A tryptophan, set on a strand among other hydrophobic side chains, marked the binding site on the target, an Actinomycetes protein of the polyketide cyclase / dehydrase and lipid transport family.

Target sequence, possibly one domain of the protein: MSTITESVDVAVPVSTAYNQWTQFETFPRFMEGVEEIRQLDATHTHWVTKIGGVTREFDAKITEQIPDERVAWHSEGKPDHGGVVTFHRLDEKTTRVTAQMEIDPEGFAENVADKVGILNHRVKGDMKRFKEFIEERGGRETGAWRGEVDASPQAPPPPQPPPSMY

Starting minibinder, 65 residues: DDDDDDEEFKEFLKELAEYFKKKISSEENKKEAQKILNYALKNFDDFDFFSFPIFFKQLFELLSN

The predicted pose of the binder on its target:
């Protein structure tokens, strides 16, 4: 299984970025190829995708929602599709959003593995549509200090890339 | 995007098209794969980080009969 990973810094508080990513029904506004998502219940969504006049539908389960840290989902059935989005607070008004998306359900990478580098290079920095969307919405107040201390003794996961922050 | 990156990506899409044409057994699914791949070639400027997972999922569904 191969994934693509990219980060973008957005000029919104971490709670705003996280809250936006829990609104699955808004994903079509920045995910080209996704025509509609309907939230069926707290953890199940229905996706309608359309590319080149070809329409497909599938269901996906929301597998993680950890406030201000992480949102994850994974398709039910085959082929697999999933995404993980993590959030790193850079300051009171700026967040680094890191997305990791599956691009190779089983079998594809064996025949085109040396070409995946072309794909990764092509998509690098290609989150401008999402950045524009979330920054235009960024006027909603969310209470940036609402980050609650959970019972976990583990270090917070958001500071994943500490060495090249500046 | 620069012209050099666009040409490599177009070549990648063409190679991908040949791969799926060899792997798909159904003539109807070959036609649908061609529509998806032609769309990506024609609209590659709109093809971004979030489009690729959806694009690949639709193509791979055509391999599963």
């Amino acid at each position: 299984m191969s994934t693509i990973t990219e980060s973008v810094d957005v000029a919104v508080p971490v709670s705003t970025a996280y809250n936006q990513w829990t609104q699955f029904e808004t994903f079509p506004r920045f995910m080209e190829g996704v025509e509609e998502i309907r939230q069926l219940d707290a953890t199940h969504t229905h996706w309608v995708t359309k590319i080149g006049g070809v329409t497909r539908e599938f269901d996906a389960k929301i597998t993680e929602q950890i406030p201000d840290e992480r949102v994850a989902w994974h398709s039910e059935g085959k082929p697999d599709h999933g995404g993980v989005v993590t959030f790193h607070r850079l300051d009171e008004k700026t967040t680094r959003v890191t997305a990791q998306m599956e691009i190779d359900p089983e079998g594809f990478a064996e025949n085109v593995a040396d070409k995946v580098g072309i794909l990764n290079h092509r998509v690098k920095g290609d989150m401008k549509r999402f950045k524009e969307f979330i920054e235009e919405r960024g006027g909603r107040e969310t209470g940036a200090w609402r980050g609650e201390v959970d019972a976990s003794p583990q270090a917070p996961p958001p500071p994943q890339p500490p060495p090249s922050m500046y | 995007d620069d012209d050099d990156d666009d040409e490599e990506f177009k070549e990648f899409l063409k190679e991908l098209a040949e791969y799926f044409k060899k792997k798909i057994s159904s003539e109807e699914n070959k036609k649908e794969a061609q529509k998806i791949l032609n769309y990506a070639l024609k609209n590659f400027d709109d093809f971004d980080f979030f489009s690729f997972p959806i694009f690949f999922k639709q193509l791979f569904e055509l391999l599963s009969n």

The structures were computed, so every effect on binding described here is a prediction and not a measurement.

That tryptophan, target Trp47, lay against the binder's third helix, which ran through the hydrophobic middle of the site. Helix 2 rested on target Ile51 and Val54, and helix 1 followed the target from Phe108 to Arg122. Each variant was made from and compared with the baseline, the best design up to that point.

## Variant 1: Glu32 to Arg

Replacing binder Glu32 with Arg in helix 2 sharply decreased predicted affinity. The glutamate had rested against target Val54 and formed a salt bridge with target Arg56, whereas the variant could not be placed reliably. Reversing the charge probably turned an attraction to that arginine into repulsion. The starting design remained the baseline.

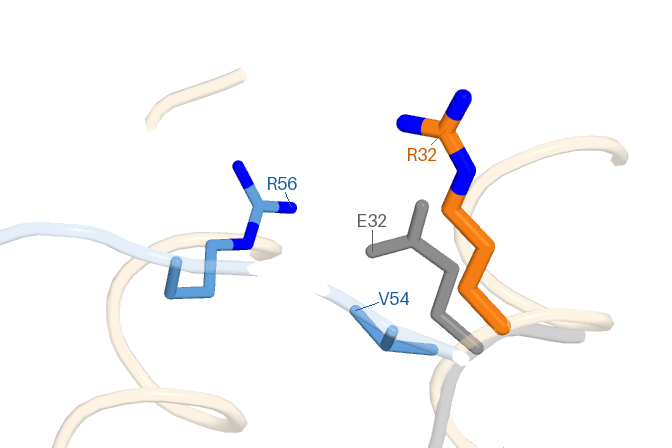
Binder Glu32 to Arg near target Val54 and Arg56, with the old side chain in gray, the new one in orange and target residues in blue. Here and below, any dashes link polar atoms that lie close in one sampled model; the text follows the consensus of the predictions, so the two can differ.

## Variant 2: Phe60 to Gln

With Phe60 changed to Gln in binder helix 3, predicted affinity decreased. The ring had lain against target Pro79, Pro105 and Phe108, and no dependable binding arrangement emerged without it. In this background, a polar amide apparently could not make up for the lost hydrophobic contact, and the variant was set aside.

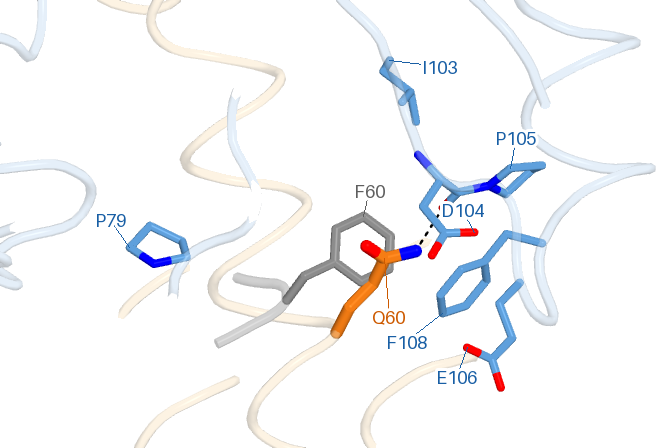
Binder Phe60 to Gln, with target Pro79, Ile103, Pro105 and Phe108.

## Variant 3: Ser51 to Ala

The replacement of binder Ser51 with Ala, early in helix 3, decreased predicted affinity and was not kept. Serine had touched target Glu32, but the variant's position on the target was uncertain. Alanine lacks only the hydroxyl, which suggests that this polar group mattered, although the contacts did not show how.

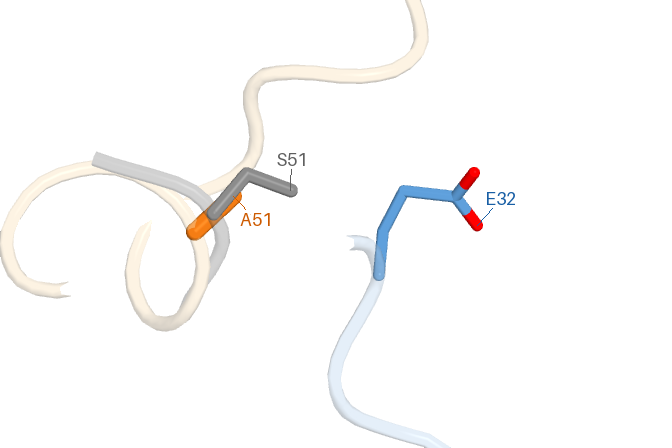
Binder Ser51 to Ala beside target Glu32, with the variant overlaid on the baseline pose.

## Variant 4: Glu61 to Gln

Changing binder Glu61 to Gln, late in helix 3, increased predicted affinity. Both side chains lay against target Arg56 and Pro79. Glutamine gave up the salt bridge to that arginine and gained a hydrogen bond to the backbone of target Glu57, while binder Glu8 came into contact with target Ile118.

Unlike a carboxylate, an amide can donate hydrogen bonds as well as accept them, which may have suited the target strand better. Gln61 entered the baseline.

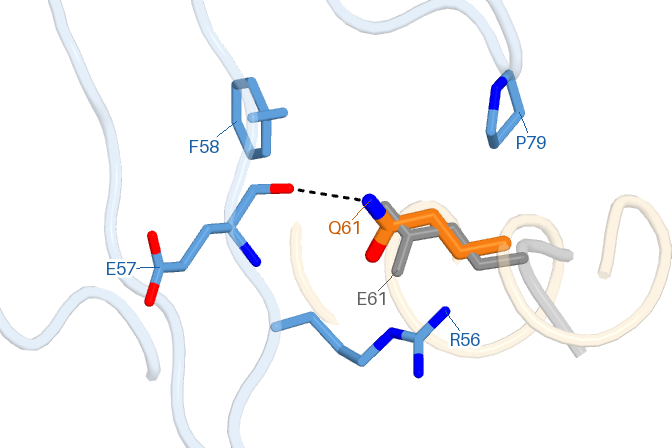
Binder Glu61 to Gln, with target Arg56, Glu57, Phe58 and Pro79.

## Variant 5: Tyr39 to Asp and Ile54 to Lys

Two binder replacements, Tyr39 to Asp in helix 2 and Ile54 to Lys in helix 3, together decreased predicted affinity greatly. Tyrosine had covered target Ile51 and Gly52, and isoleucine had fitted against target Gly33, Val34, Trp47 and Thr49. The variant gave no trustworthy complex and was dropped. Placing charges on these largely nonpolar surfaces was probably costly, though the two effects could not be separated.

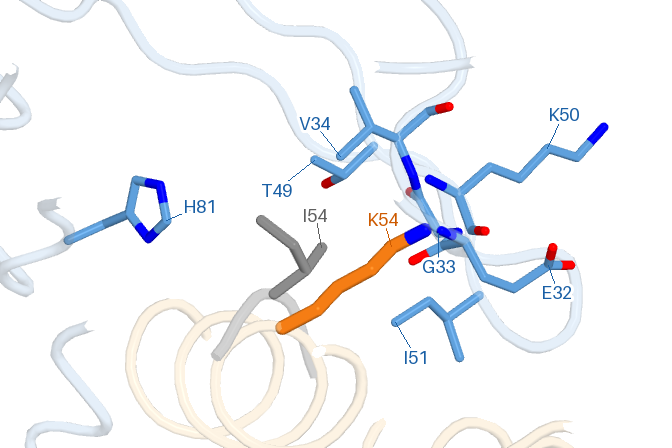
Binder Ile54 to Lys, overlaid on the baseline pose near target Gly33, Val34, Thr49 and Ile51.

## Variant 6: Ser51 to Asn

When binder Ser51 became Asn, predicted affinity decreased steeply, and serine was retained. Its contact with target Glu32 had no reliable counterpart in the variant, whose placement was unresolved. Asparagine is polar but bulkier, so together with the alanine result this suggested that both the size and the hydroxyl of serine suited the position.

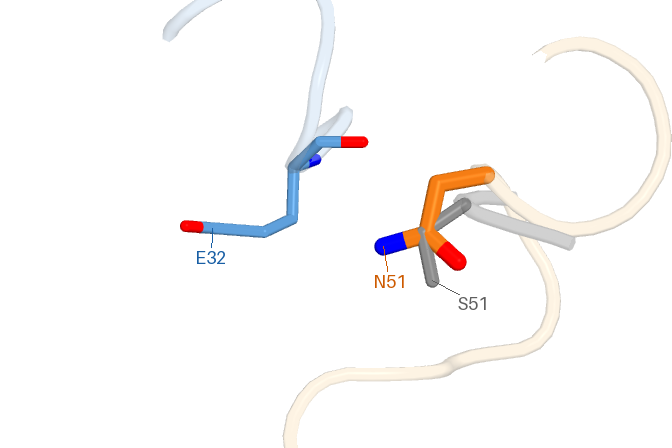
Binder Ser51 to Asn next to target Glu32, superimposed on the baseline pose.

## Variant 7: Phe50 to Ile and Phe56 to Leu

Changing Phe50 to Ile and Phe56 to Leu in binder helix 3 brought a large decrease in predicted affinity. Binder Phe50 had occupied a pocket lined by target Trp21, Phe30, Met31, Ala99, Met101, Met127 and Phe130, while binder Phe56 had met target Ile103 and Leu119.

No convincing bound structure was found, and the baseline stood. Both new residues were still hydrophobic, so the loss of ring shape or volume at one or both positions was a likely cause.

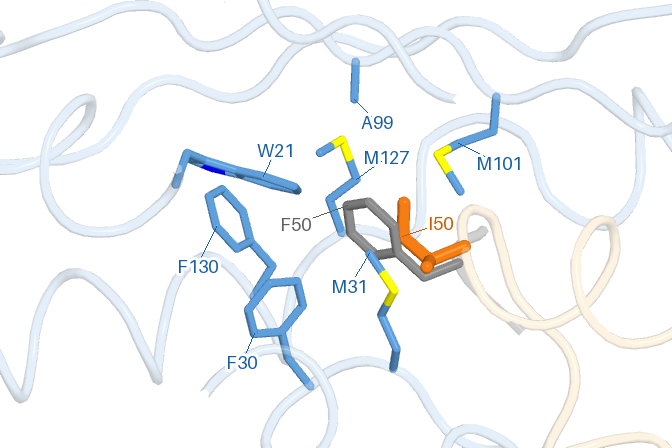
Binder Phe50 to Ile, overlaid on the baseline pose among target Trp21, Phe30, Met31, Met127 and Phe130.

## Variant 8: Asp48 to Ser and Ser51 to Thr

This variant combined binder Asp48 to Ser with Ser51 to Thr, and its predicted affinity decreased markedly. The aspartate, in the loop before helix 3, had touched target Asp126, and the serine had touched target Glu32. The new contacts could not be established.

Threonine preserves a hydroxyl but adds a methyl branch, which might have crowded the site or disturbed the helix. The loop replacement could equally have contributed, and neither was kept.

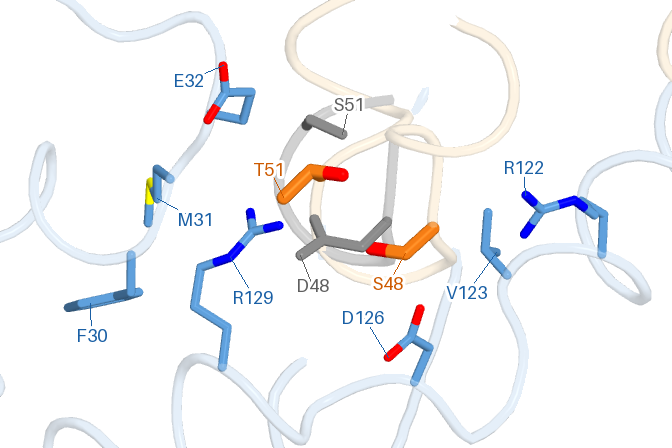
Binder Asp48 to Ser and Ser51 to Thr, overlaid on the baseline pose with target Glu32, Asp126 and Arg129.

## Variant 9: Phe50 to Ile and Asn65 to Asp

Pairing binder Phe50 to Ile with Asn65 to Asp strongly decreased predicted affinity, leaving the baseline as it was. The terminal asparagine had only grazed target Arg56, whereas the phenylalanine had filled the pocket beside target Trp21. The variant's binding mode was uncertain. Two large decreases now shared Ile50, casting suspicion on the loss of that ring, although it was never tested alone.

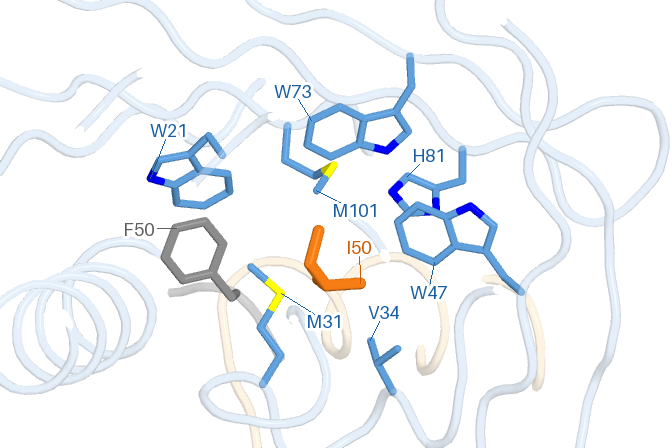
Binder Phe50 to Ile, with target Trp21, Met31, Trp47, Trp73 and Met101.

## Variant 10: Pro53 to Trp

Replacing Pro53 with Trp in binder helix 3 increased predicted affinity. Proline had contacted target Ile4 and Met101. Tryptophan kept the methionine contact, reached target Trp47 and Trp73, and formed a hydrogen bond to the backbone of target Glu102. The large indole seemed to fill aromatic space that proline could not reach, and removing proline may also have steadied the helix.

Elsewhere, binder Ile54 gained target Ile51, and binder Phe60 gained target His81. Binder Phe12 and Leu16 lost target Phe108, binder Phe50 lost target Ala99, and binder Asp48 approached the like charge of target Glu32. Despite these apparent costs, Trp53 joined Gln61 in the baseline.

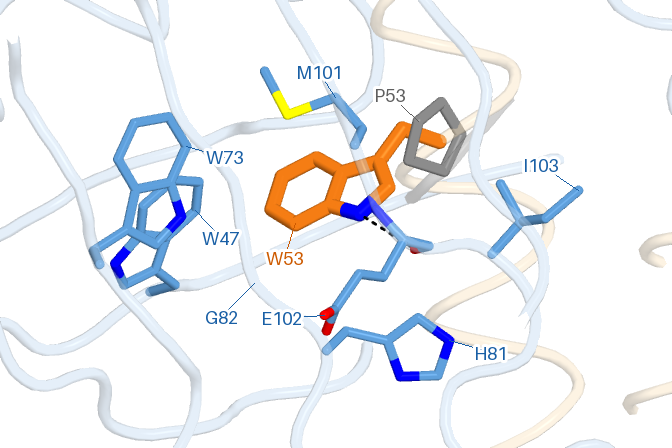
Binder Pro53 to Trp among target Trp47, Trp73, Met101 and Glu102.

## Variant 11: Asp5 to Tyr

Changing Asp5 to Tyr in binder helix 1 left predicted affinity about the same. A hydrogen bond to target His121 gave way to packing against that residue. Binder Asp45 also lost a salt bridge to target Arg122, and binder Phe60 lost contact with target Ile103. The histidine appeared to accept either kind of partner, and Asp5 stayed in the binder.

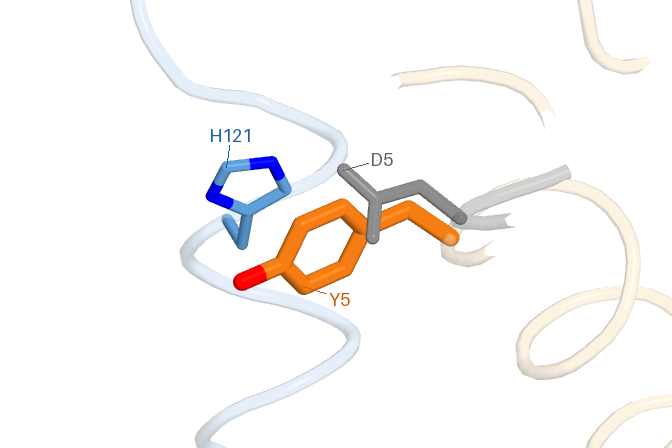
Binder Asp5 to Tyr beside target His121.

## Variant 12: Phe44 to Glu

With Phe44 replaced by Glu in binder helix 2, predicted affinity was essentially unchanged. The ring had leaned on target Arg122, with which the glutamate formed a salt bridge and a backbone hydrogen bond. Binder Trp53 also gained contact with target His81. The new interactions may simply have balanced the lost packing, and the replacement was not carried forward.

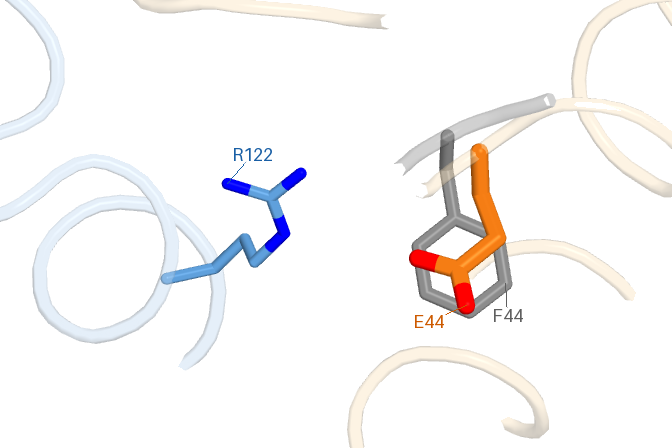
Binder Phe44 to Glu beside target Arg122.

## Variant 13: Lys57 to Ile and Phe60 to Gln

Together, Lys57 to Ile and Phe60 to Gln in binder helix 3 increased predicted affinity. Isoleucine preserved the lysine's packing against target Phe58 and His81, without its hydrogen bonds to target Ser75 and the Pro79 backbone. The phenylalanine had contacted target His81, Ile103, Asp104 and Phe108, whereas glutamine rested on target Pro79 and hydrogen-bonded to the backbone of target Asp104.

Binder Phe52 gained target Ile4, and binder Asp48 no longer sat close to target Glu32. The salt bridge from binder Asp45 to target Arg122 disappeared, as did contact between binder Phe50 and target Phe30.

Gln60 alone had decreased predicted affinity in the starting design, so its effect may have depended on its neighbors. Alternatively, removing a partly buried lysine charge may have outweighed a continuing cost. Neither replacement could be credited separately, and both entered the baseline.

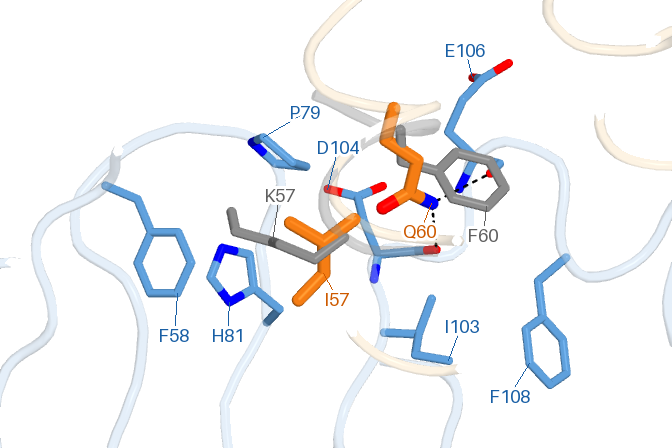
Binder Lys57 to Ile and Phe60 to Gln, with target Phe58, Pro79, His81, Asp104 and Phe108.

## Variant 14: Ile36 to Val and Asp48 to Phe

Binder Ile36 to Val in helix 2, combined with Asp48 to Phe in the loop, greatly decreased predicted affinity. Valine still met target Ile51 and Val54. The aspartate had only brushed target Phe30, Gly125 and Arg129, while phenylalanine settled against target Asp126 and Arg129. Binder Phe44, Phe49 and Ser51 gained interactions with target Arg122, Val123 and Glu32, respectively.

These contacts did not explain the decrease. An aromatic ring may have been poorly suited to the charged patch, but its effect was not isolated. The variant was discarded.

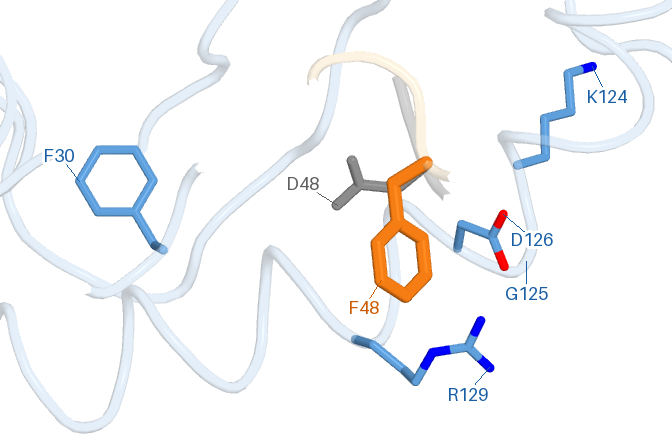
Binder Asp48 to Phe near target Phe30, Gly125, Asp126 and Arg129.

## Variant 15: Lys23 to Glu

Switching Lys23 to Glu in binder helix 1 decreased predicted affinity. Lysine had made marginal contact with target Glu106, and glutamate found no consistent partner. Binder Tyr19 gained a hydrogen bond to the target Gly107 backbone, and binder Ser51 gained packing and a backbone hydrogen bond with target Glu32. A less favorable charge near target Glu106 may have outweighed these additions. The baseline kept its lysine.

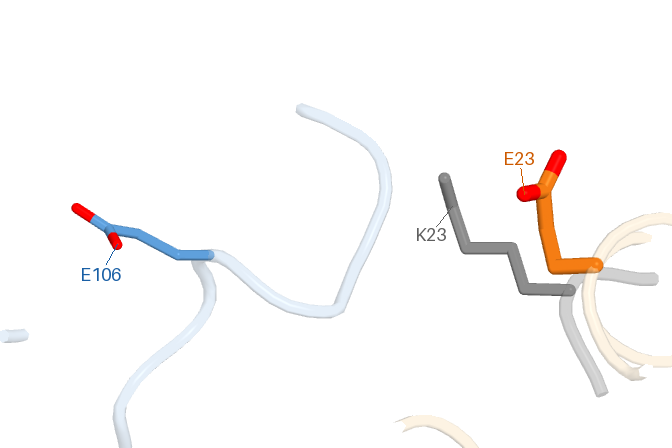
Binder Lys23 to Glu near target Glu106.

## Variant 16: Glu15 to Arg and Phe49 to Glu

After binder Glu15 was changed to Arg and Phe49 to Glu, predicted affinity held roughly steady. In helix 1, arginine exchanged a salt bridge with target Lys115 for one with target Glu110, while remaining near the lysine's positive charge. In helix 3, glutamate kept contact with target Ile4 and the like-charged Glu6 but lost target Thr5, Ala99, Met101 and Met127.

New helix 1 contacts may have compensated: binder Asp5 met target Ile118, and target Lys115 gained a salt bridge from binder Glu8 and packing from binder Phe9. Neither replacement was adopted.

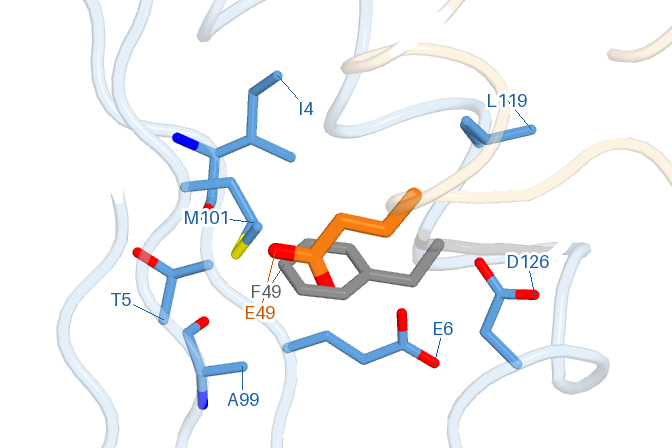
Binder Phe49 to Glu, with target Ile4, Thr5, Glu6, Ala99 and Met101.

## Variant 17: Leu16 to Tyr

Replacing Leu16 with Tyr in binder helix 1 made no appreciable difference to predicted affinity. Leucine had no persistent target contact in this baseline, and tyrosine reached target Phe108. However, binder Phe52 lost target Ile4 and binder Trp53 lost target Trp73. Losses in the center may have offset the gain at the edge, and leucine remained.

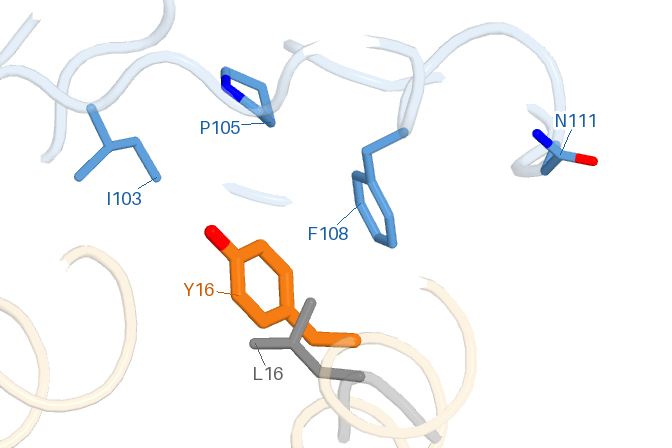
Binder Leu16 to Tyr near target Ile103, Pro105, Phe108 and Asn111.

## Variant 18: Ile54 to Phe and Gln60 to Met

The binder replacements Ile54 to Phe and Gln60 to Met sharply decreased predicted affinity and were not retained. Phenylalanine kept target Val34 and Thr49 but traded target Gly33 and Ile51 for Met31, Trp47 and Phe58. Methionine kept target Pro79 and added Ile103 and Phe108, losing the hydrogen bond to target Asp104.

Binder Ser51 and Phe52 gained contacts with target Glu32 and Val123, respectively, but binder Trp53 lost target Trp47. The new ring may have competed with its neighbor for space, although the missing hydrogen bond could also have mattered.

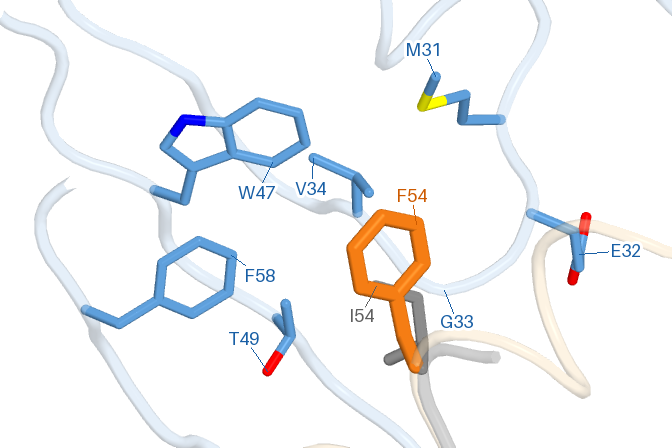
Binder Ile54 to Phe among target Met31, Val34, Trp47, Thr49 and Phe58.

## The resulting design and what the target favored

The best design was variant 13, carrying Pro53 to Trp, Lys57 to Ile, Phe60 to Gln and Glu61 to Gln. Its predicted affinity was far higher than that of the starting design, and its interface was modeled with confidence.

Final sequence: DDDDDDEEFKEFLKELAEYFKKKISSEENKKEAQKILNYALKNFDDFDFFSFWIFFIQLQQLLSN

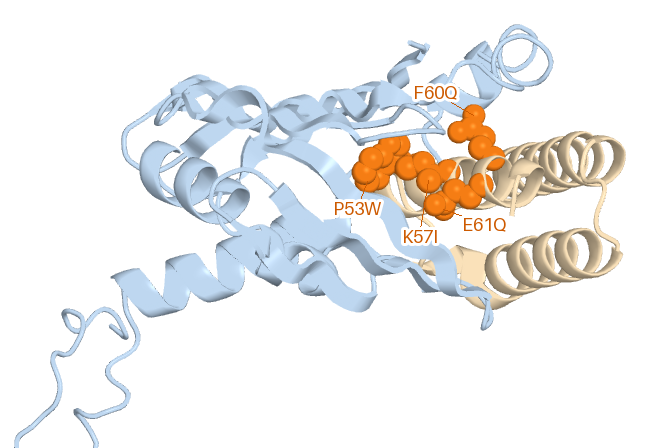
The whole final complex, with the target in pale blue, the binder in pale orange and side chains that differ from the start as orange spheres.

The predictions favored an interface carried by binder helix 3, with a hydrophobic center and a polar end. In the center, they favored tryptophan at binder position 53, against target Trp47 and Trp73. Paired replacements also suggested phenylalanine at 50 for the target Trp21 pocket and isoleucine at 54 and 57. At the polar end, glutamine at 61 hydrogen-bonded to the target backbone, as did glutamine at 60, which was favored only alongside Ile57 in the later background. Serine was preferred to every alternative tried at binder position 51.

Binder positions 5, 16 and 44 tolerated different chemistry without a predicted gain, as did 15 and 49 when changed together. The predictions argued against reversing the charges of binder Glu32 and Lys23, near target Arg56 and Glu106. On paired evidence only, they also discouraged replacing binder Asp48, shrinking Phe50, or putting a charge or a large ring at position 54.